Engineer: The target is a VapC toxin family PIN domain ribonuclease from Alphaproteobacteria: MVVVDTSVLIDYFRAVDTKETALLDTFIDADVEVLIGDLVLMELLQGVRTEQQAQSVLQELSVYRTITIAGPDCAIQAAQHYRQLRGIGITPRKSIDTLIATRCILDEIPLLFSDRDFEPFVNHLGLVSAAIS

The starting nanobody is: QVQLVESGGGLVQAGGTLKLSCAASGSIGRIAIMAWYRQAPGKQRELVASIRSKRRIRYADSVKGRFTISKDNAENTLYLRMNSLKPEDTAVYYCKARILRDDDFYDYWGQGTQVTVSS

In silico complex, binder last:
């Protein structure tokens, strides 16, 4: 199974050809379970302008299982991950990215992402990139 | 500002073949995705097939190997060839087009065409 990050899903909805959108098609063709984080869903819905667009996103994603990203266990570990990266000179730009990466680390699920802000979590904290695994 | 008109539905016996058409007109702009959906009575609308590019075609598992989606780019017409039809394929079939404008997307739907497969 694989969690898909917001930027990949945006590109996918817009039919943008990227390495990551091609990989997503490959995973779907191989019957790999695609998971949608609740915070990823929030970011997608924040990015649309109309209720019609929001309903289109919800309808298209309805075939995928939604998972809970946050929670006390994830919040505590995400804060620790933030301090670990700060300790080596890296400041994560978004708390939501830290939560997403931490959930994937805790649950041992690969993340499909295109945003380079996830790379420190791969390099230092054990996040598995779905593009490499 | 985009109109989608489906045609080609009807009554057919199980095992039969139908070809659906969806003609797109109006301020089409850049079409990113075209798709067929269906809705059976009492069920939610479901994806049947989509085409994102010449090589990015997707089918629902229930229709794989029996249905073929294609697009004529010159005519902006989407097709669905349905072979080996089953009673469970009975539904209203809808065409959808996703159009890109100003870094945003807009989804347009047709009115639907009825497909009825008798046993």
């Amino acid at each position: 199974m694989v969690v898909v990050d917001t930027s990949v899903l945006i590109d996918y909805f817009r039919a943008v050809d990227t390495k990551e959108t091609a990989l997503l098609d490959t995973f779907i063709d191989a019957d790999v379970e695609v998971l949608i984080g609740d915070l990823v869903l929030m970011e997608l819905l924040q990015g649309v302008r109309t209720e019609q667009q929001a309903q289109s996103v919800l309808q298209e994603l309805s075939v995928y299982r939604t998972i809970t990203i946050a929670g006390p266990d994830c919040a505590i570990q995400a804060a620790q991950h933030y301090r670990q990266l700060r300790g080596i000179g890296i400041t994560p730009r978004k708390s939501i990215d830290t939560l997403i990466a931490t959930r994937c680390i805790l649950d041992e699920i690969p993340l499909l992402f295109s945003d380079r802000d996830f790379e420190p979590f791969v390099n230092h904290l054990g996040l598995v990139s779905a593009a490499i695994s | 500002q985009v109109q989608l008109v489906e045609s080609g539905g009807g009554l057919v016996q199980a095992g039969g073949t139908l070809k659906l058409s969806c003609a797109a007109s109006g301020s089409i702009g850049r079409i990113a995705i075209m798709a067929w959906y269906r809705q059976a009575p009492g069920k939610q609308r479901e994806l049947v097939a989509s085409i994102r590019s010449k090589r990015r075609i997707r089918y629902a598992d229930s229709v794989k190997g029996r249905f073929t989606i294609s697009k004529d780019n010159a005519e902006n017409t989407l097709y669905l060839r349905m072979n080996s039809l089953k009673p469970e394929d009975t539904a209203v079939y809808y065409c959808k087009a996703r159009i890109l404008r100003d870094d945003d997307f807009y989804d347009y739907w047709g009115q639907g065409t009825q497909v009825t497969v008798s046993s």

Analyst: All structures and binding changes here are computed predictions, not experimental observations.

Engineer: Binder I33 in CDR1 grazes target Y12, F13 and A15. Binder R98 in CDR3 hydrogen-bonds to the target's F13 backbone and salt-bridges its E60. Is I33R with R98Q likely to strengthen binding?

Analyst: No, it probably weakens it greatly, so the start remains our reference. No reliable pose emerges; losing the salt bridge may contribute.

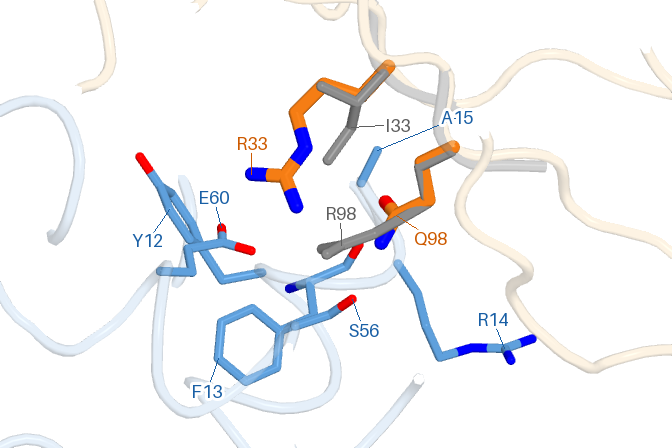
I33R and R98Q on the earlier pose near target F13 and E60, with old side chains gray, new ones orange and target residues blue. Each close-up shows one of several predicted models, with close polar atoms joined by dashes; the text goes by what most predictions agree on, which may be fewer bonds.

Engineer: In CDR3, L100 rests against target R14, and D107 hydrogen-bonds to target S56. After L100P and D107S, does binding go down?

Analyst: Yes, predicted binding drops sharply, with no dependable pose. Proline may distort the loop, though its effect isn't isolated.

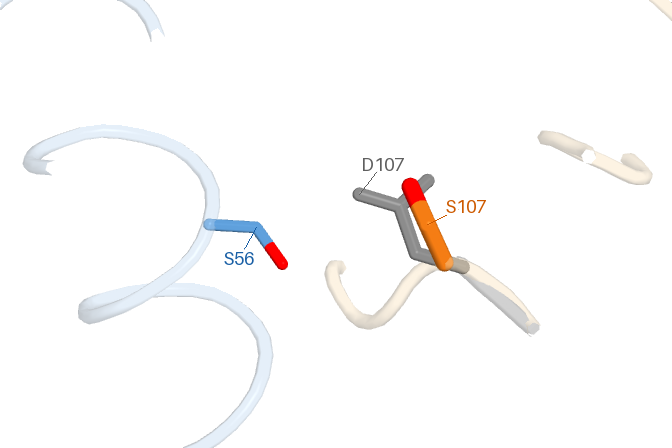
D107S on the earlier pose, beside target S56.

Engineer: CDR3's D104 salt-bridges target R49 and hydrogen-bonds to target Q53. How would you describe the impact of D104W with L100I?

Analyst: Positive, most likely, and this variant becomes the reference. I100 still meets target R14, while W104 lies against target I10 and G47, hydrogen-bonding to the latter's backbone. Burying a large ring may outweigh the lost salt bridge, but either mutation could contribute.

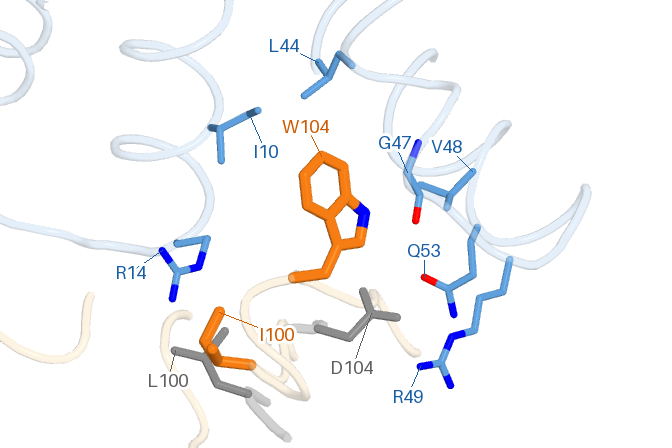
D104W and L100I among target I10, R14, G47 and R49.

Engineer: Binder D107 now hydrogen-bonds to target Q53 and S56, close to the target's like-charged E60. Does D107I weaken or strengthen binding?

Analyst: Neither; predicted binding is steady, and the reference stays. In a shifted pose, I107 touches target S56, Q59 and E60. Added packing and reduced repulsion may offset hydrogen bonds lost at target Y12.

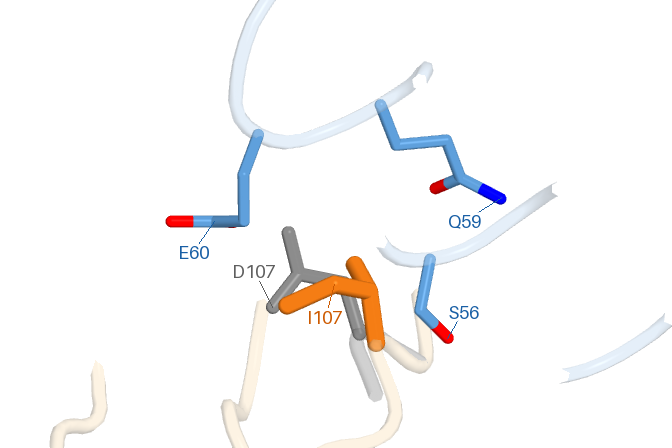
D107I near target S56, Q59 and E60, with the old binder overlaid.

Engineer: CDR3's F105 nestles against target F13, R14, L44 and V57. Does F105R with D107G cost us any binding?

Analyst: Yes, a loss is predicted. The binder sits differently, with R105 hydrogen-bonding to the backbone of target Y12 and F13, and G107 making little contact. The largely hydrophobic patch probably suits a ring better than a charge, and glycine may loosen the loop.

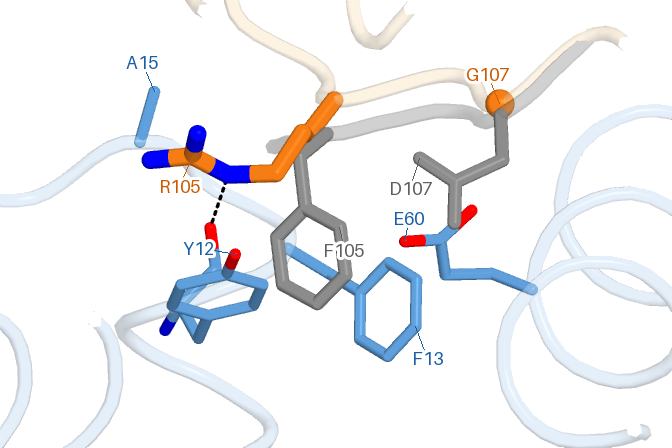
F105R and D107G near target Y12, F13 and E60, with the old binder overlaid.

Engineer: In CDR3, K96 pairs with target E60, while Y106 contacts target Q53 and hydrogen-bonds to target R49. Are K96R and Y106N likely to strengthen binding?

Analyst: No, they probably weaken it. R96 holds no stable contact, and N106 only hydrogen-bonds to target Q53. Losing either the salt bridge or the ring's packing could explain it.

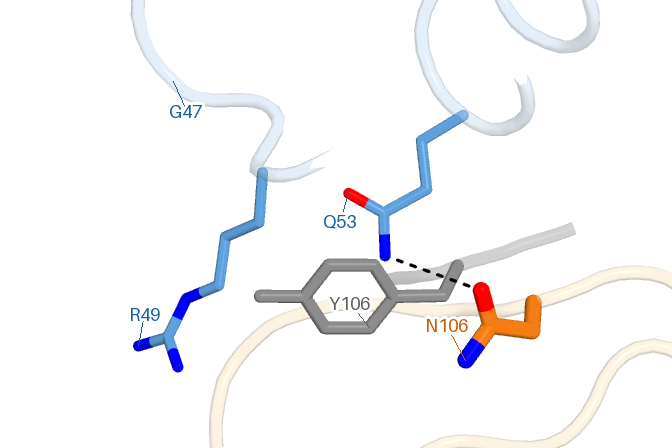
Y106N beside target G47, R49 and Q53.

Engineer: CDR2's R58 salt-bridges target D25 and D29, hydrogen-bonds to target Y12 and touches target I28. Does binding fall after R58E and R98K?

Analyst: Yes, steeply in the prediction, and no pose is trustworthy. Glutamate facing two aspartates suggests repulsion.

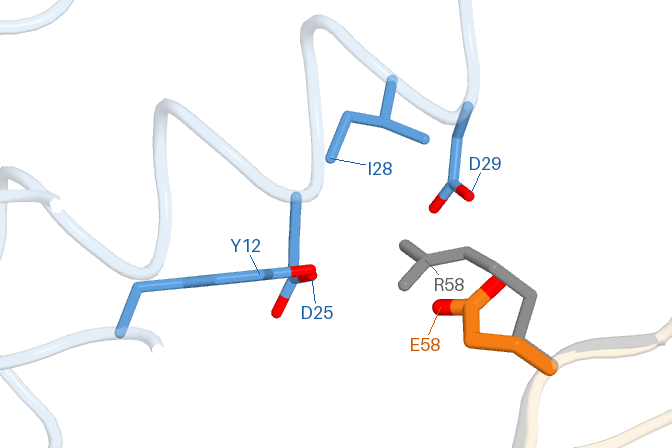
R58E on the earlier pose, near target Y12, D25, I28 and D29.

Engineer: What is the impact of R58E alone?

Analyst: Negative, most likely, though less severe. E58 merely brushes target Y12 and the salt bridges vanish, suggesting this acidic patch favors a positive partner. The comparison implies that R98K adds harm of its own.

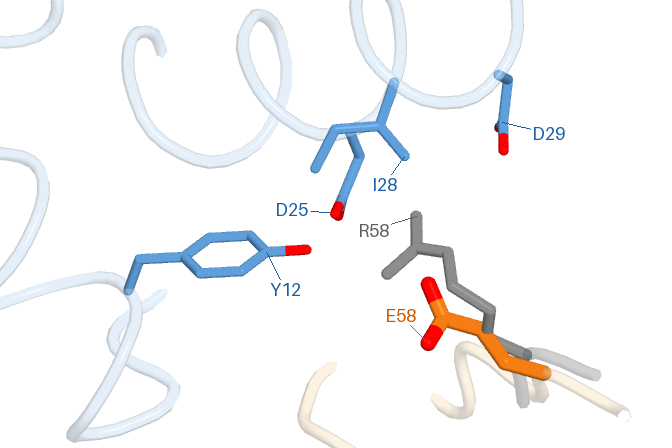
R58E near target Y12, D25, I28 and D29.

Engineer: CDR3's D103 salt-bridges target R14, and D107 still bonds to target Q53 and S56. Do D103E and D107Y weaken or strengthen binding?

Analyst: They weaken predicted binding greatly. E103 hardly reaches target R14, and Y107 leans on target S56 without the hydrogen bonds. Keeping the charge at 103 may not suffice when the side chain lengthens.

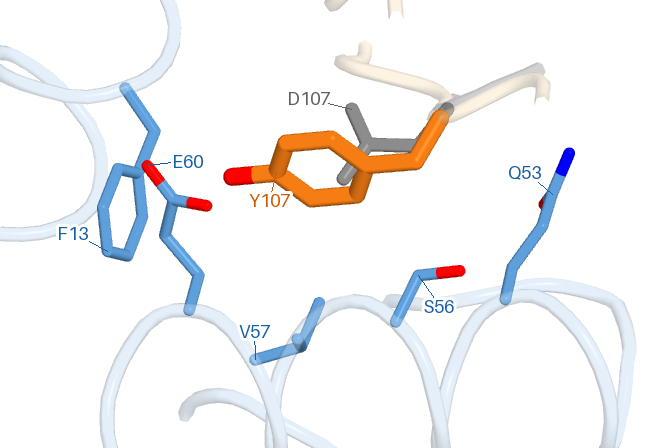
D107Y near target Q53, S56 and E60.

Engineer: CDR2's S53 skims target A15, and CDR3's Y108 has no lasting contact. Do S53T and Y108E cost us anything?

Analyst: No cost is predicted, and no gain, so the reference stands. Neither new residue engages the target steadily, which may explain the tolerance.

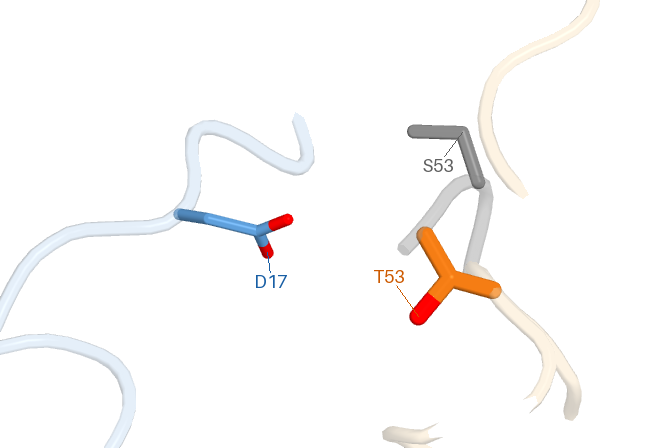
S53T near target D17, with the old binder overlaid.

Engineer: CDR2's R56 salt-bridges target D25 and D29, and binder F105 occupies the patch around target F13. Are R56W and F105W likely to strengthen binding?

Analyst: Yes, likely, and both join the reference. W56 lies along target D25, T26 and D29, hydrogen-bonding to that D25. W105 covers target F13, R14, Q53, S56 and V57, and its backbone bonds to that Q53. Broad rings may fit these helical surfaces well, though neither mutation is isolated.

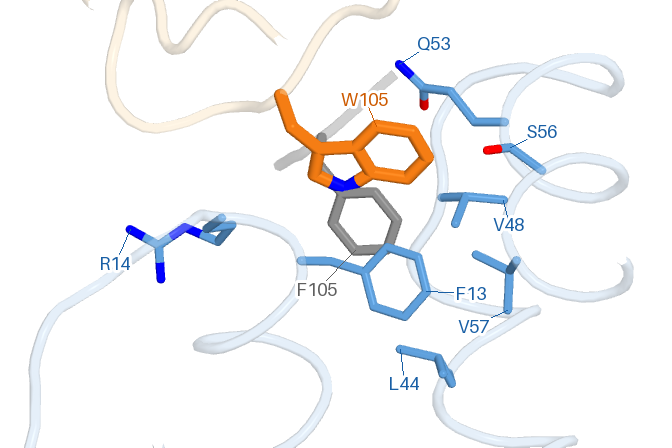
F105W among target F13, R14, Q53, S56 and V57.

Engineer: CDR2's R52 presses on target Y12 and bonds to its backbone, while binder I100 touches target R14 and A15. Does binding decline with R52N and I100D?

Analyst: Yes, it is expected to decline. D100 gains a salt bridge to target R14, but N52 only grazes target A15. Asparagine may be too short to replace arginine's grip.

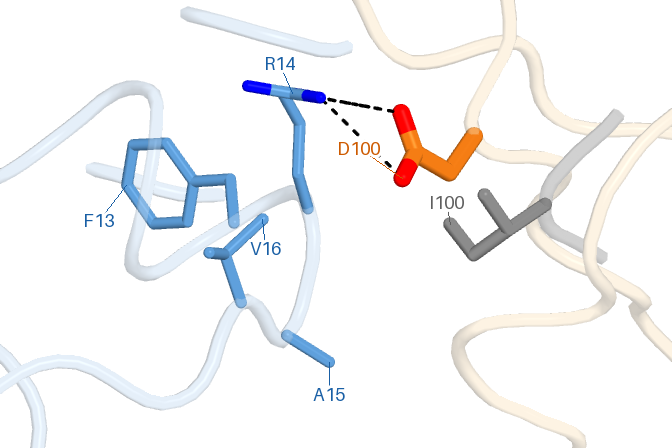
I100D beside target R14 and A15.

Engineer: Binder W104 now contacts target R14, R49 and Q53, and binder Y106 hydrogen-bonds to that R49. How would you rate W104Q with Y106W?

Analyst: Strongly negative, most likely. Q104 retains only target R49, and W106 scarcely meets target Q53. Lost packing and lost hydrogen bonds may both matter.

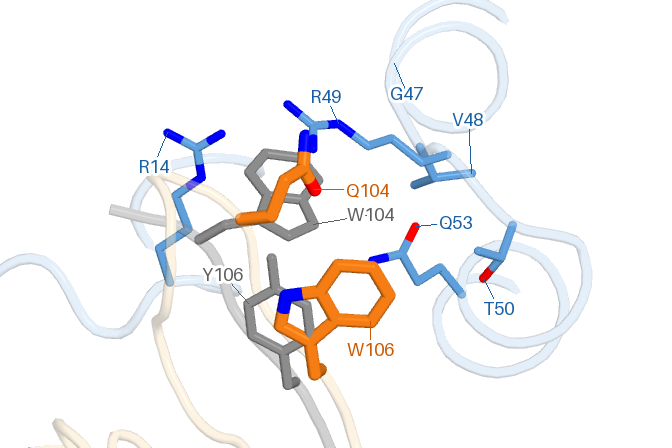
W104Q and Y106W near target R14, R49 and Q53.

Engineer: Binder R98 engages target F13, S56 and E60, and binder D103's backbone bonds to target R14. Do R98V and D103T weaken or strengthen binding?

Analyst: They weaken modelled binding severely, leaving the pose uncertain. One plausible cause is that valine lacks arginine's reach and charge.

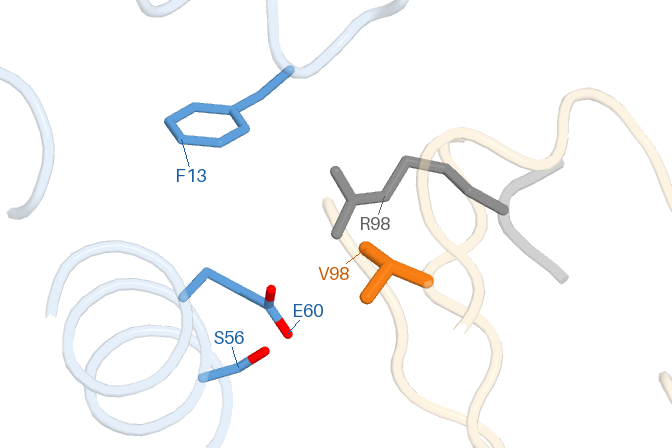
R98V near target F13, S56 and E60.

Engineer: Binder R52 and Y106 hydrogen-bond to target Y12 and R49, respectively. Is there a cost to R52S with Y106M?

Analyst: Yes, a large predicted one. S52 just brushes target A15, and M106 rests on target Q53. Neither replaces the original hydrogen bond, which may account for the loss.

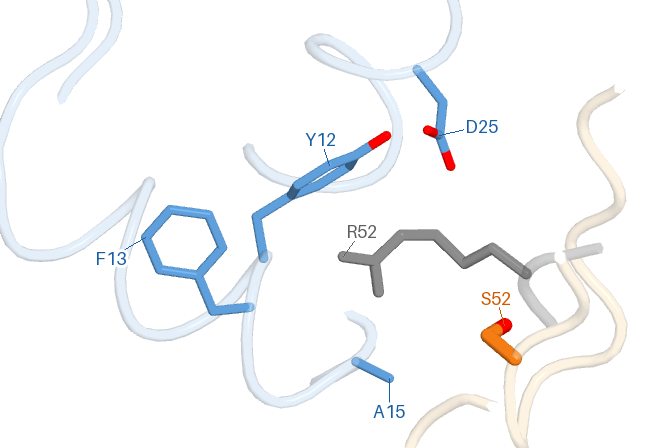
R52S near target Y12, A15 and D25.

Engineer: CDR2's K54 has no persistent target contact. Is K54N likely to strengthen binding?

Analyst: Yes, likely, making this the new reference. N54 has no persistent contact either, so the contacts don't explain the gain.

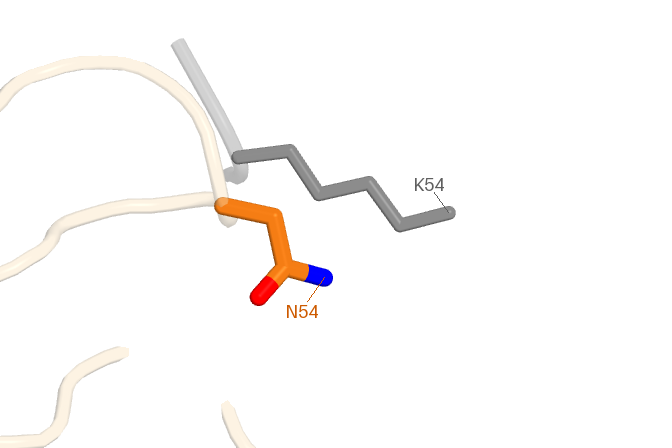
K54N, with no target residue close enough to draw.

Engineer: Binder I100 meets target R14 and A15, and binder D103 bonds to that R14 through its backbone. Does binding go down after I100Y and D103Y?

Analyst: Yes, computed binding falls a long way. Y100 keeps target R14, but Y103 disengages, and binder W56 loses its hydrogen bond to target D25. The added bulk may unsettle the wider interface.

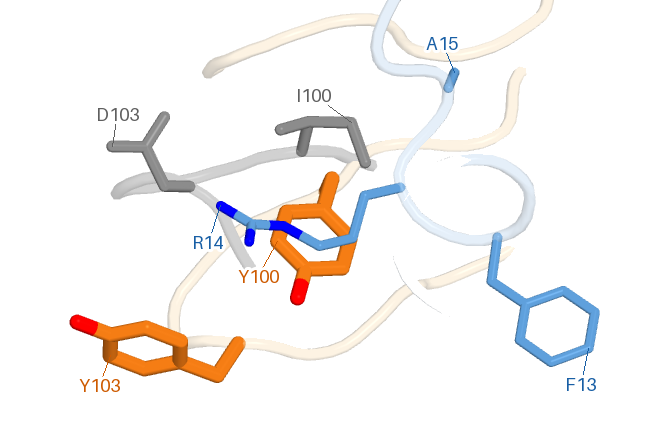
I100Y and D103Y near target F13, R14 and A15.

Engineer: Binder R98 lies against target F13 and pairs with target E60, while binder D107 bonds to target S56. What impact do R98K and D107N have?

Analyst: Very negative, most likely. K98 keeps the salt bridge and bonds to target F13's backbone, but N107 only skims target E60, and CDR2 loses hydrogen bonds to target Y12 and D25. Since D107I appears neutral in an earlier reference, arginine's shape at 98 may matter beyond its charge.

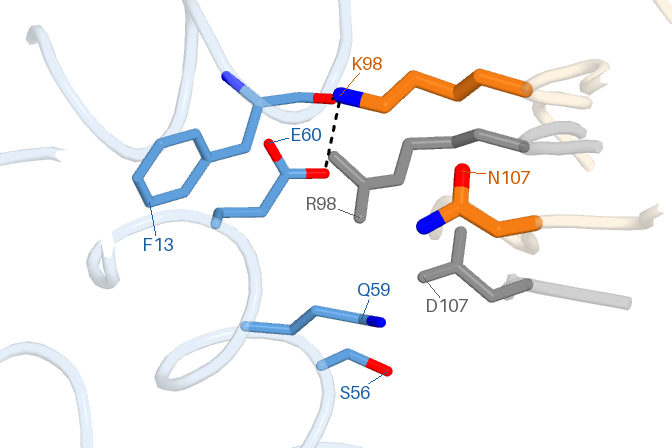
R98K and D107N near target F13, S56 and E60.

Engineer: Which design is best overall?

Analyst: The one carrying K54N, R56W, L100I, D104W and F105W, which has a confidently modelled interface and is predicted to bind far better than the start: QVQLVESGGGLVQAGGTLKLSCAASGSIGRIAIMAWYRQAPGKQRELVASIRSNRWIRYADSVKGRFTISKDNAENTLYLRMNSLKPEDTAVYYCKARIIRDDWWYDYWGQGTQVTVSS

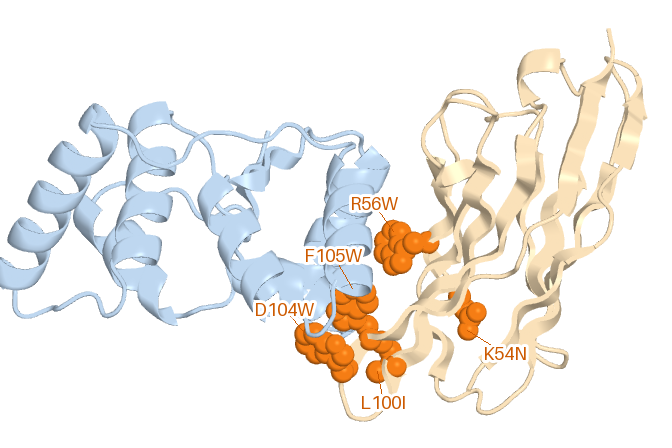
The final complex, with the target pale blue, the binder pale orange and the mutated side chains as orange spheres.

Engineer: What does this target want from a binder?

Analyst: The predictions favor positive side chains facing its acidic patches: binder R58 at target D25 and D29, and binder K96 and R98 at target E60. They also favor the long reach of binder R52 to target Y12.

For packing, they favor tryptophan at binder 56 along the target's D25 helix, at 104 against target R14 and R49, and at 105 over target F13 and V57. Binder I100 and D103 suit target R14, and binder Y106 offers a hydrogen bond to target R49. Most of this evidence comes from paired mutations, so individual credit is uncertain, while the isolated benefit of N54 remains unexplained.

They argue against an acid at binder 58, and against variants that shorten R52, replace R98 even with lysine, put proline at 100, or strip the rings from 104 through 106.